Student: The target is the GAF domain of Arabidopsis thaliana ethylene response sensor 1.

Target sequence: DRHTILRTTLVELGKTLCLEECALWMPSQSGLYLQLSHTLSHKIQVGSSVPINLPIINELFNSAQAMHIPHSCPLAKIGPPVGRYSPPEVVSVRVPLLHLSNFQGSDWSDLSGKGYAIMVLILPTDGARKWRDHELELVENVADQVAVAL

Starting minibinder: HKEILKFLRHFKKSAEKGSKMMAETGSPRILRLLIRLARSFLKRAPEVYEEFKGLIPSEADKATYHRTKRNFEEALKRAEEKDAQ

This is the structural model for those sequences.
């Protein structure tokens, strides 16, 4: 089913790129929040909310490319680091909502970007690892493929 | 409807990009991920298509969808053969 496909995809992506986190945030029914739908780390509770109108989220909704996001962003939060602390690099990418059920009426394309979910991907917390261009390209492909599952 | 066109453009772009990545990758680990993604995509995309089928405005758009799907299925077959070597 859809949940299994999404979970399996995120697990496999996390394994392939050795990620600390691979999370999916979905717009709430109200359209006012993004809610955590799936997480690999389980360090943020599923159902947690972030206001959808944050400037960084609008920026994400306006680009098909994966983007670095600042550690101060609520989407970039993870639990306390284990061992030696180094702030991990975080990228995020929009995921278009394509199923008809996601279009409750005609207004999903408004300025708040209600027509998108967001994937958030976090590198390991204790490494100096940086995102590489081919990894970002893979992440964008995964986001495109995941879109049909949502 | 704009939503229908969004899906059709997304499907075509995604299938073409996925085909290219499967063909070009030299990493067995990445290839296996891409194959898994392609299988899931081909399972789920027709469900989206069927939601919009009665609303698709042209036979040309329908033909493009089916041709794109067939081409992606062939790309997946080639990727599976590559993975098996």

Tutor: All structures and binding outcomes here are computed, not measured.

Student: What does F7Y/S14A/S40E do? Binder Phe7 touches target Leu98, Ser14's backbone hydrogen-bonds to target Gln145, and Ser40 grazes target Ile5.

Tutor: Predicted binding is about unchanged, so the start remains the incumbent. Tyr7 reaches target Val148 and Ala14 meets target Asp144, but binder His10 loses its hydrogen bond to that aspartate's backbone, perhaps offsetting these gains.

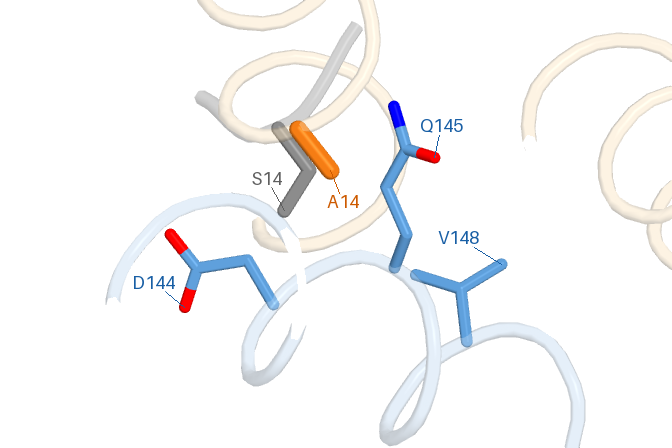
S14A near target Asp144, Gln145 and Val148, with the old side chain gray, the new orange and the target blue. The close-ups each come from a single predicted structure, whose polar contacts are dashed; the description keeps to bonds found in a majority of the models.

Student: And E3Y/R36H/F52N? Binder Glu3 touches target Phe103, Arg36 touches target Thr8 and Glu12, and Phe52 touches target Leu100.

Tutor: This is predicted to be tolerated, without displacing the incumbent. His36 hydrogen-bonds to target Thr9. Tyr3 spreads across the target's loop around Leu100 while Asn52 lets go, possibly an even trade of one aromatic ring for another on that largely nonpolar patch.

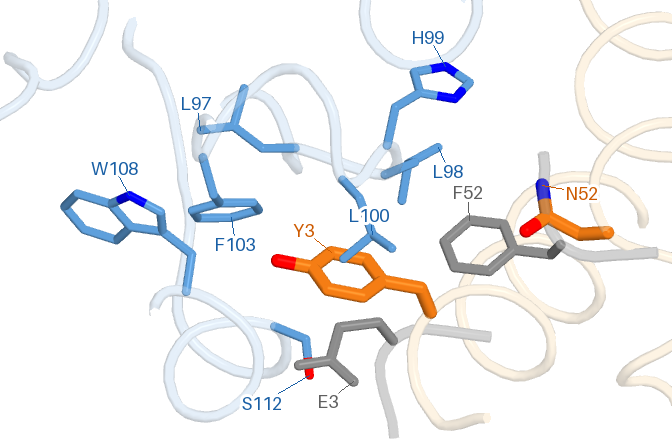
E3Y/F52N beside target Leu98, Leu100 and Phe103.

Student: What about S14Y/R44F/F52I? Besides Ser14 by target Gln145 and Phe52 on target Leu100, it replaces Arg44, which lies against target Arg2, Val148 and Ala149.

Tutor: It is predicted to bind far worse. Tyr14 adds contacts and Ile52 keeps target Leu100, but Phe44 misses target Val148 and Ala149, and binder Phe7 leaves target Leu98. Lost nonpolar packing may be responsible.

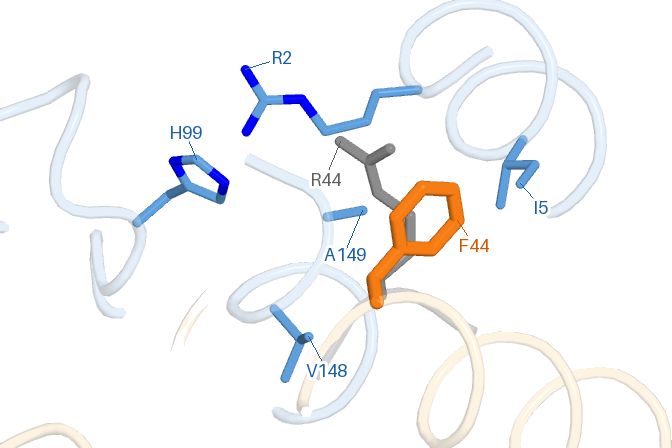
R44F near target Arg2, Ile5, Val148 and Ala149.

Student: R44D/V48T changes Arg44 again, along with Val48, which touches target Leu98 and His99.

Tutor: The prediction is level, and the incumbent stays. Thr48 hydrogen-bonds to target Arg2, and Asp44 still touches target Val148 and Ala149, so the binder's arginine seems dispensable.

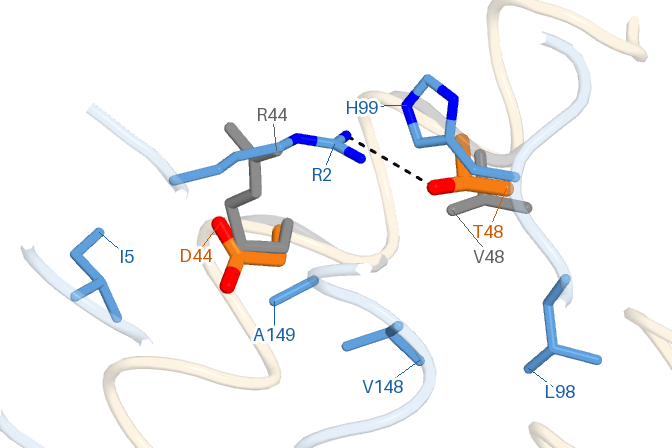
R44D/V48T near target Arg2, His99 and Val148.

Student: How does F7I/A45H fare? Phe7 rests on target Leu98, and Ala45 just reaches target Val148.

Tutor: It is predicted to impair binding severely. No reliable bound arrangement emerges, so contacts cannot explain why.

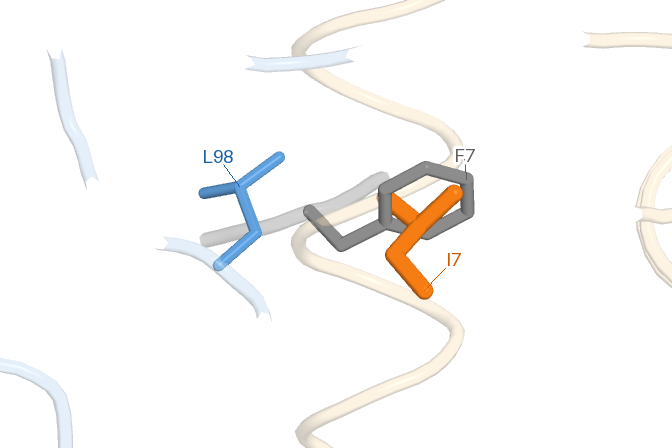
F7I beside target Leu98.

Student: What happens with E3Y/F7Y/G18Q? Glu3 lies against target Phe103 and Phe7 against target Leu98, while Gly18 only brushes target Asn141 and Gln145.

Tutor: It comes out about even in the prediction, so the start is still the incumbent. Tyr3 contacts target Leu100, Phe103 and Trp108, Tyr7 hydrogen-bonds to the backbone of target Val148, and Gln18 to target Asn141. Binder Lys6, His10 and Arg29 each lose a contact, which may cancel what the larger side chains add.

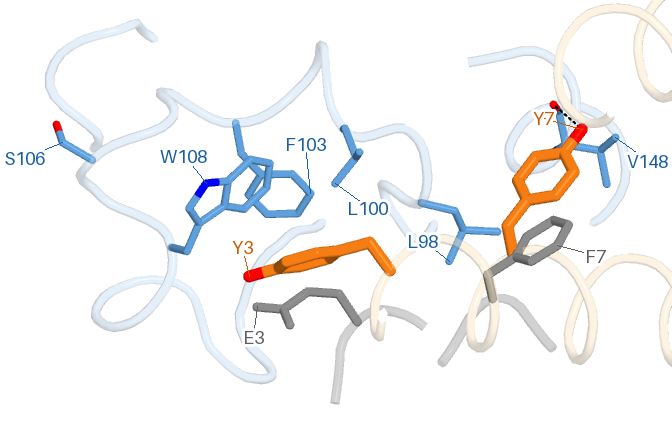
E3Y/F7Y near target Leu98, Leu100, Phe103, Trp108 and Val148.

Student: And E3Y/M21R/F41I? Glu3 meets target Phe103, Met21 meets target Leu138 and Asn141, and Phe41 covers target Gln145 and Val148.

Tutor: It comes out far behind in the prediction, with its placement uncertain. E3Y appears in tolerated designs, so suspicion falls on the other mutations or the combination.

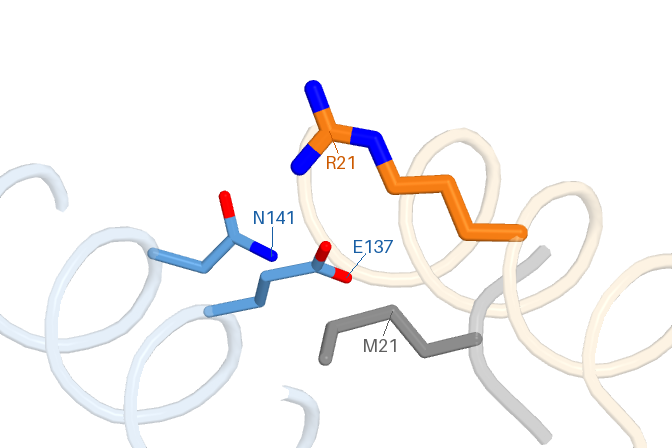
M21R near target Glu137 and Asn141, with the old binder overlaid on the new pose.

Student: What about S14A/M21R, where both old residues face the target helix carrying Asn141 and Gln145?

Tutor: Predicted binding hardly moves, and neither mutation is kept. Ala14 meets target Asp144, and Arg21 retains target Leu138 and Asn141, plausibly through its long hydrocarbon stem. That makes F41I the likelier culprit in the previous design.

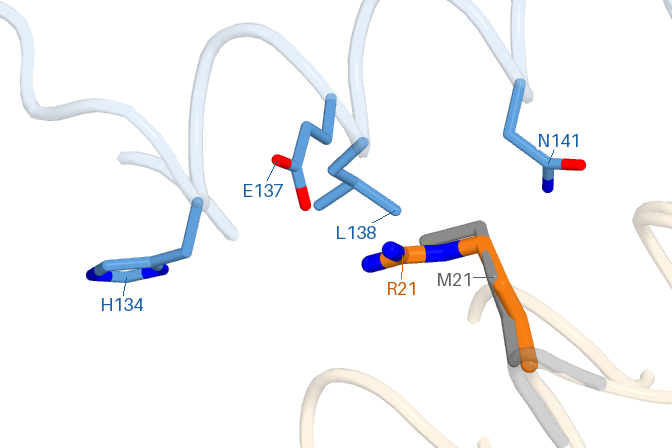
M21R beside target Glu137, Leu138 and Asn141.

Student: S14A/R36Y pairs that same change beside target Gln145 with replacing Arg36, which touches target Thr8 and Glu12.

Tutor: This is predicted to improve binding and becomes the incumbent. Ala14 adds contact with target Asp144, and Tyr36 rests on target Thr8. Earlier S14A designs are neutral, hinting that the ring's packing helps, though neither mutation is tested alone.

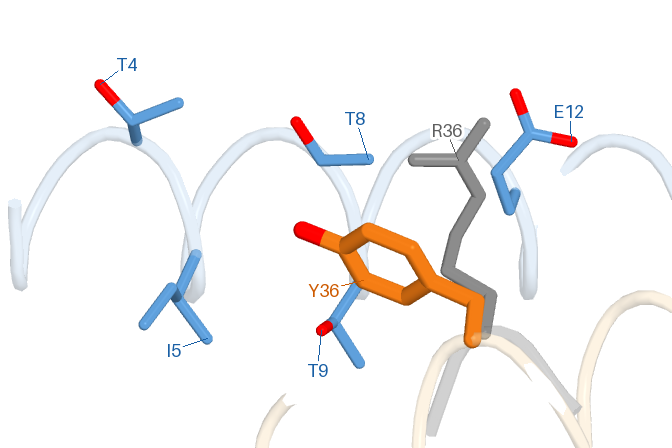
R36Y near target Thr8 and Glu12.

Student: From there, what does E3Y/H10K/A23E do? Glu3 touches target Phe103, His10 lies against target Pro96, Leu98 and Asp144, and Ala23 has no lasting contact.

Tutor: It is expected to hurt badly, although Tyr3 engages the target loop extensively. Glu23 stays clear of the target. Lys10 keeps target Leu98 but sits near target Arg94, suggesting repulsion between positive charges.

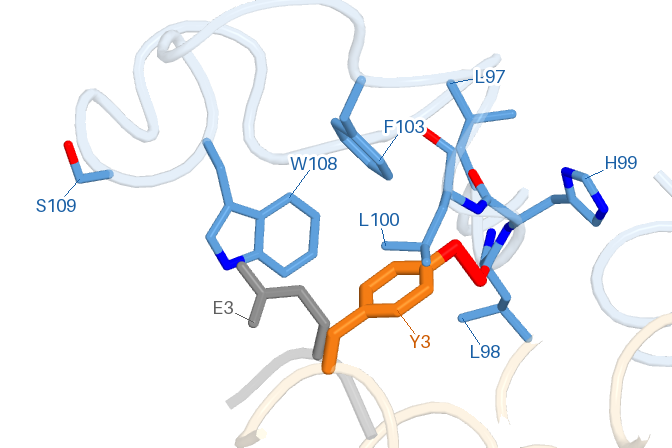
E3Y beside target Leu98, Leu100, Phe103 and Trp108.

Student: And K6M/Y36T/F52S? Lys6 hydrogen-bonds to the target backbone at Leu97 and Gly115, while Tyr36 and Phe52 cover target Thr8 and Leu100.

Tutor: It is predicted to bind worse. All three replacements make little or no contact, so losing the rings, the hydrogen bonds or both probably matters.

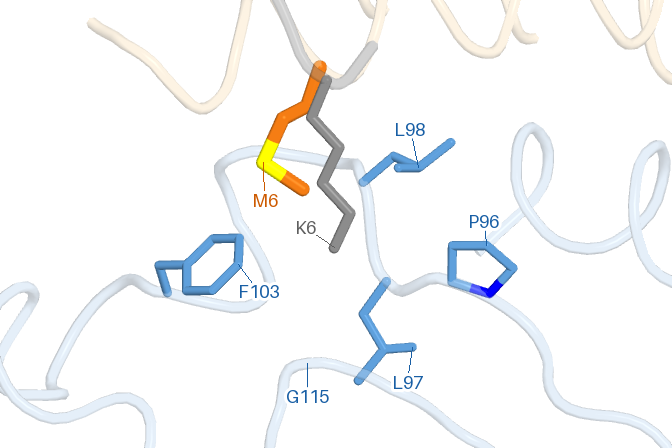
K6M near target Leu97, Leu98 and Gly115.

Student: K6T/F41T/R44F also changes the hydrogen-bonding Lys6, and replaces Phe41 and Arg44, both touching target Val148.

Tutor: That is predicted to be damaging. Thr41 hydrogen-bonds to target Gln145, but neither it nor Phe44 covers target Val148. A polar contact may not repay that loss.

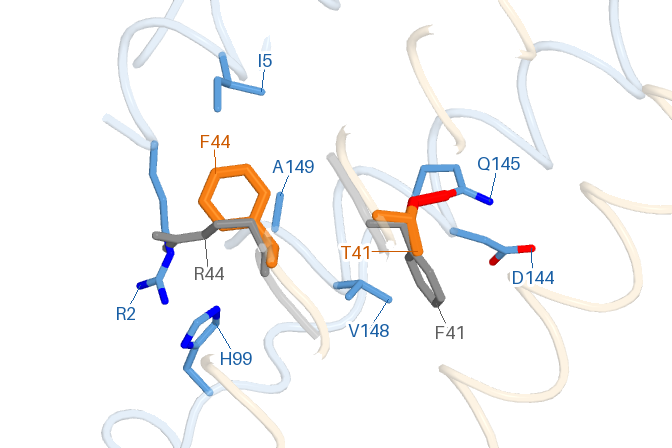
F41T/R44F near target Arg2, Gln145 and Val148.

Student: What about F7V/A14L? Phe7 touches target Leu98, and Ala14 meets target Asp144 and Gln145.

Tutor: It is predicted to be tolerated, leaving the incumbent in place. The binder shifts, Val7 finds target Leu100, and Leu14 keeps alanine's neighbors. Repositioning may accommodate the size changes.

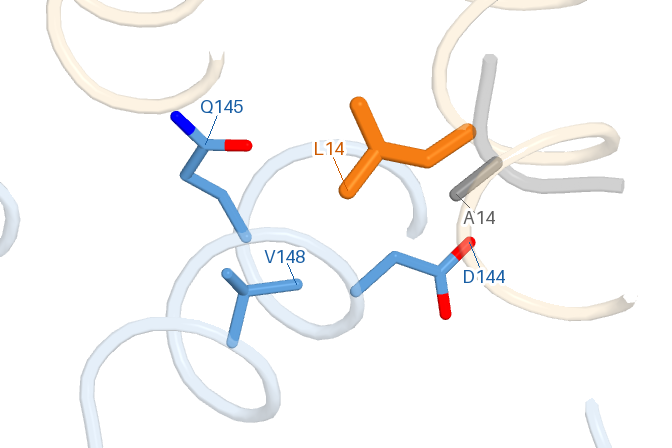
A14L beside target Asp144, Gln145 and Val148.

Student: And K6N/F41V/F52Y? Lys6 and Phe52 contact the target loop, and Phe41 covers target Gln145 and Val148.

Tutor: It comes out slightly ahead in the prediction and becomes the incumbent. Asn6 makes little contact, Tyr52 keeps target Leu100, and Val41 adds target Ala149. The binder shifts, bringing its Phe7 and Phe11 onto target Val148, which may explain the gain.

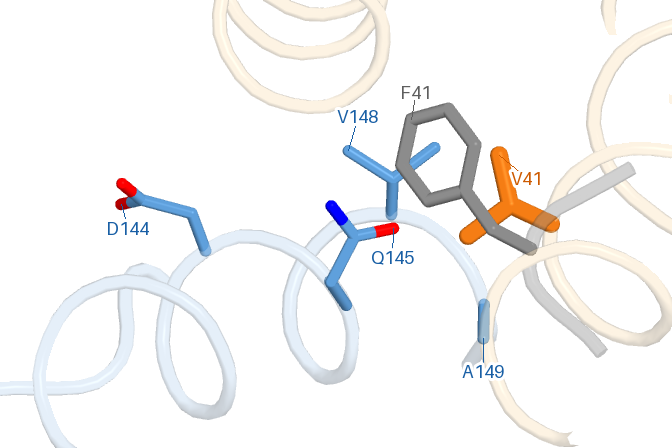
F41V beside target Gln145, Val148 and Ala149.

Student: How about H10I/R29T/F72Y? His10 now touches target Pro96 and Leu98, Arg29 touches target Thr16, and Phe72 grazes target Gln145.

Tutor: Predicted binding is similar, so the incumbent stands. Ile10 sits against target Leu98, Asp144 and Val148, and Tyr72 hydrogen-bonds to target Gln145. Position 10 apparently accepts a nonpolar side chain.

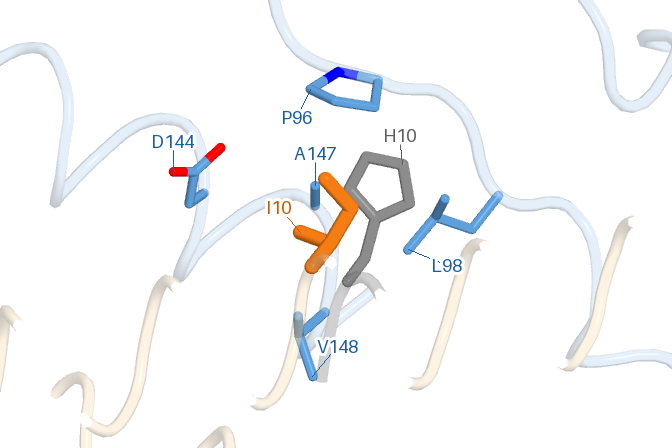
H10I near target Leu98, Asp144 and Val148.

Student: H10K/R29D/R44V replaces the same His10 and Arg29, plus Arg44, now against target Ala149 and Leu150.

Tutor: It is predicted to bind far worse, with no dependable structure to interpret. Both designs containing Lys10 fall far behind, implicating it without isolating it.

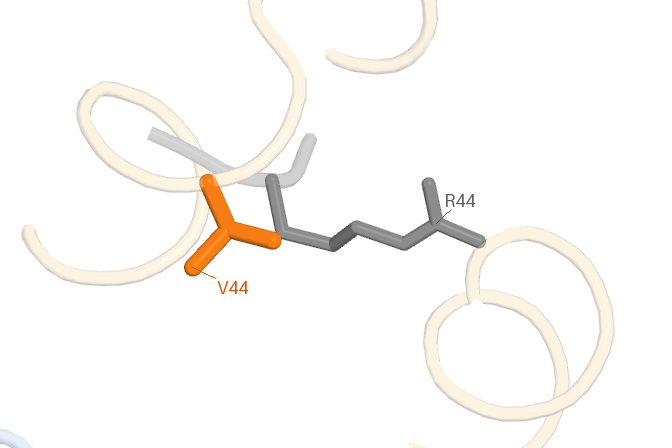
R44V, with the old binder overlaid on the new pose and no target residue close enough to draw.

Student: And H1S/S40E/Y52F? His1 has no stable contact, Ser40 skims target Ile5 and Ala149, and Tyr52 touches target Leu100.

Tutor: This is expected to help slightly and becomes the incumbent. Ser1 stays free, Glu40 leans on target Ile5, and Phe52 reaches target Phe103 as well as Leu100. The extra packing plausibly contributes.

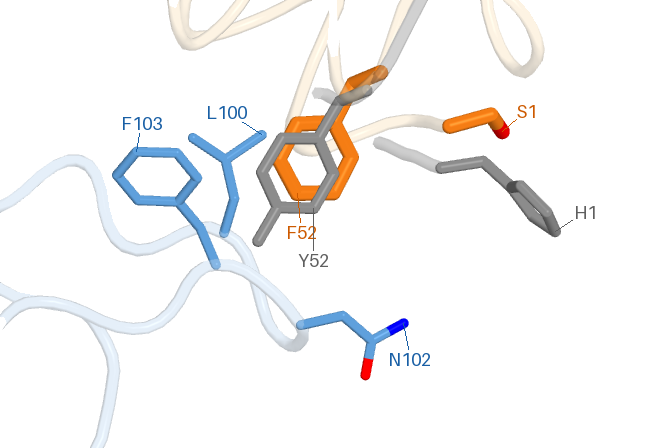
H1S/Y52F, shown with target Leu100, Asn102 and Phe103.

Student: What of G18Q/I30T? Gly18 scarcely reaches target Asn141 and Gln145, while Ile30 touches target Thr16 and Leu138.

Tutor: The prediction is essentially unchanged, so neither is kept. Gln18 hydrogen-bonds to target Asn141 while Thr30 loses target Thr16, perhaps canceling out.

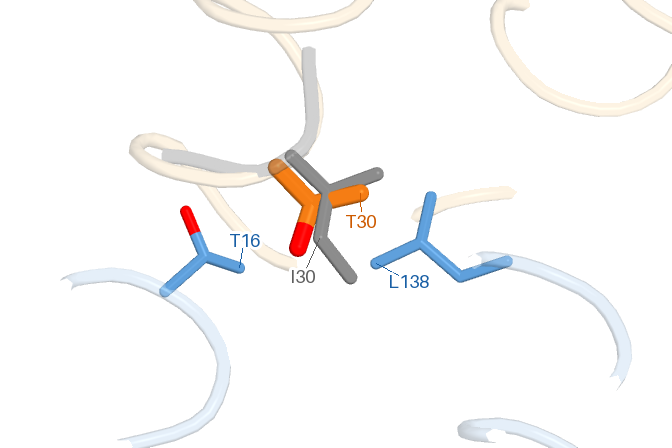
I30T near target Thr16 and Leu138.

Student: Which design is best overall?

Tutor: The incumbent, carrying H1S/K6N/S14A/R36Y/S40E/F41V, is predicted to bind far better than the start.

Its sequence: SKEILNFLRHFKKAAEKGSKMMAETGSPRILRLLIYLAREVLKRAPEVYEEFKGLIPSEADKATYHRTKRNFEEALKRAEEKDAQ

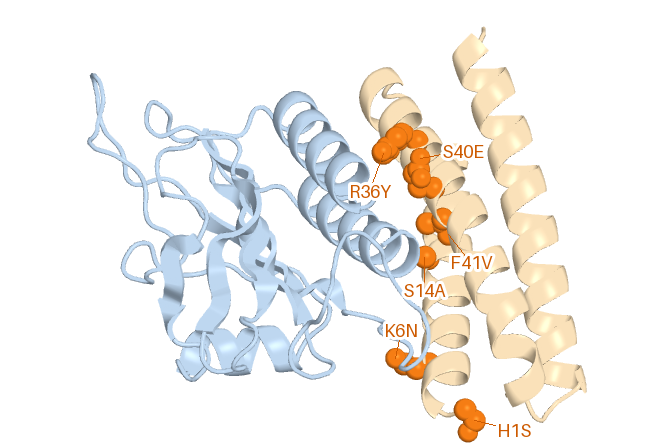
The final complex, with the target pale blue, the binder pale orange and side chains differing from the start as orange spheres.

Student: What does this target want from a binder?

Tutor: The predictions favor nonpolar cover for target Leu98, Leu100, Phe103 and Val148, supplied by binder Phe7, Phe11, Val41, Val48 and Phe52. Along the target's helices, they favor a combination of small Ala14, aromatic Tyr36, long Glu40 and hydrophobic Met21, Leu33 and Leu37 in the binder, whose Lys13 and Lys17 form salt bridges with target Asp144.

They disfavor lysine at binder position 10, where histidine or isoleucine fits, and designs with small polar residues at both 36 and 52. Position 41 seems selective: phenylalanine and valine are accepted, while designs with isoleucine or threonine fall behind. The combinations F7I/A45H and S14Y/R44F/F52I are also disfavored. Because the mutations come in groups, each single-position preference remains an inference.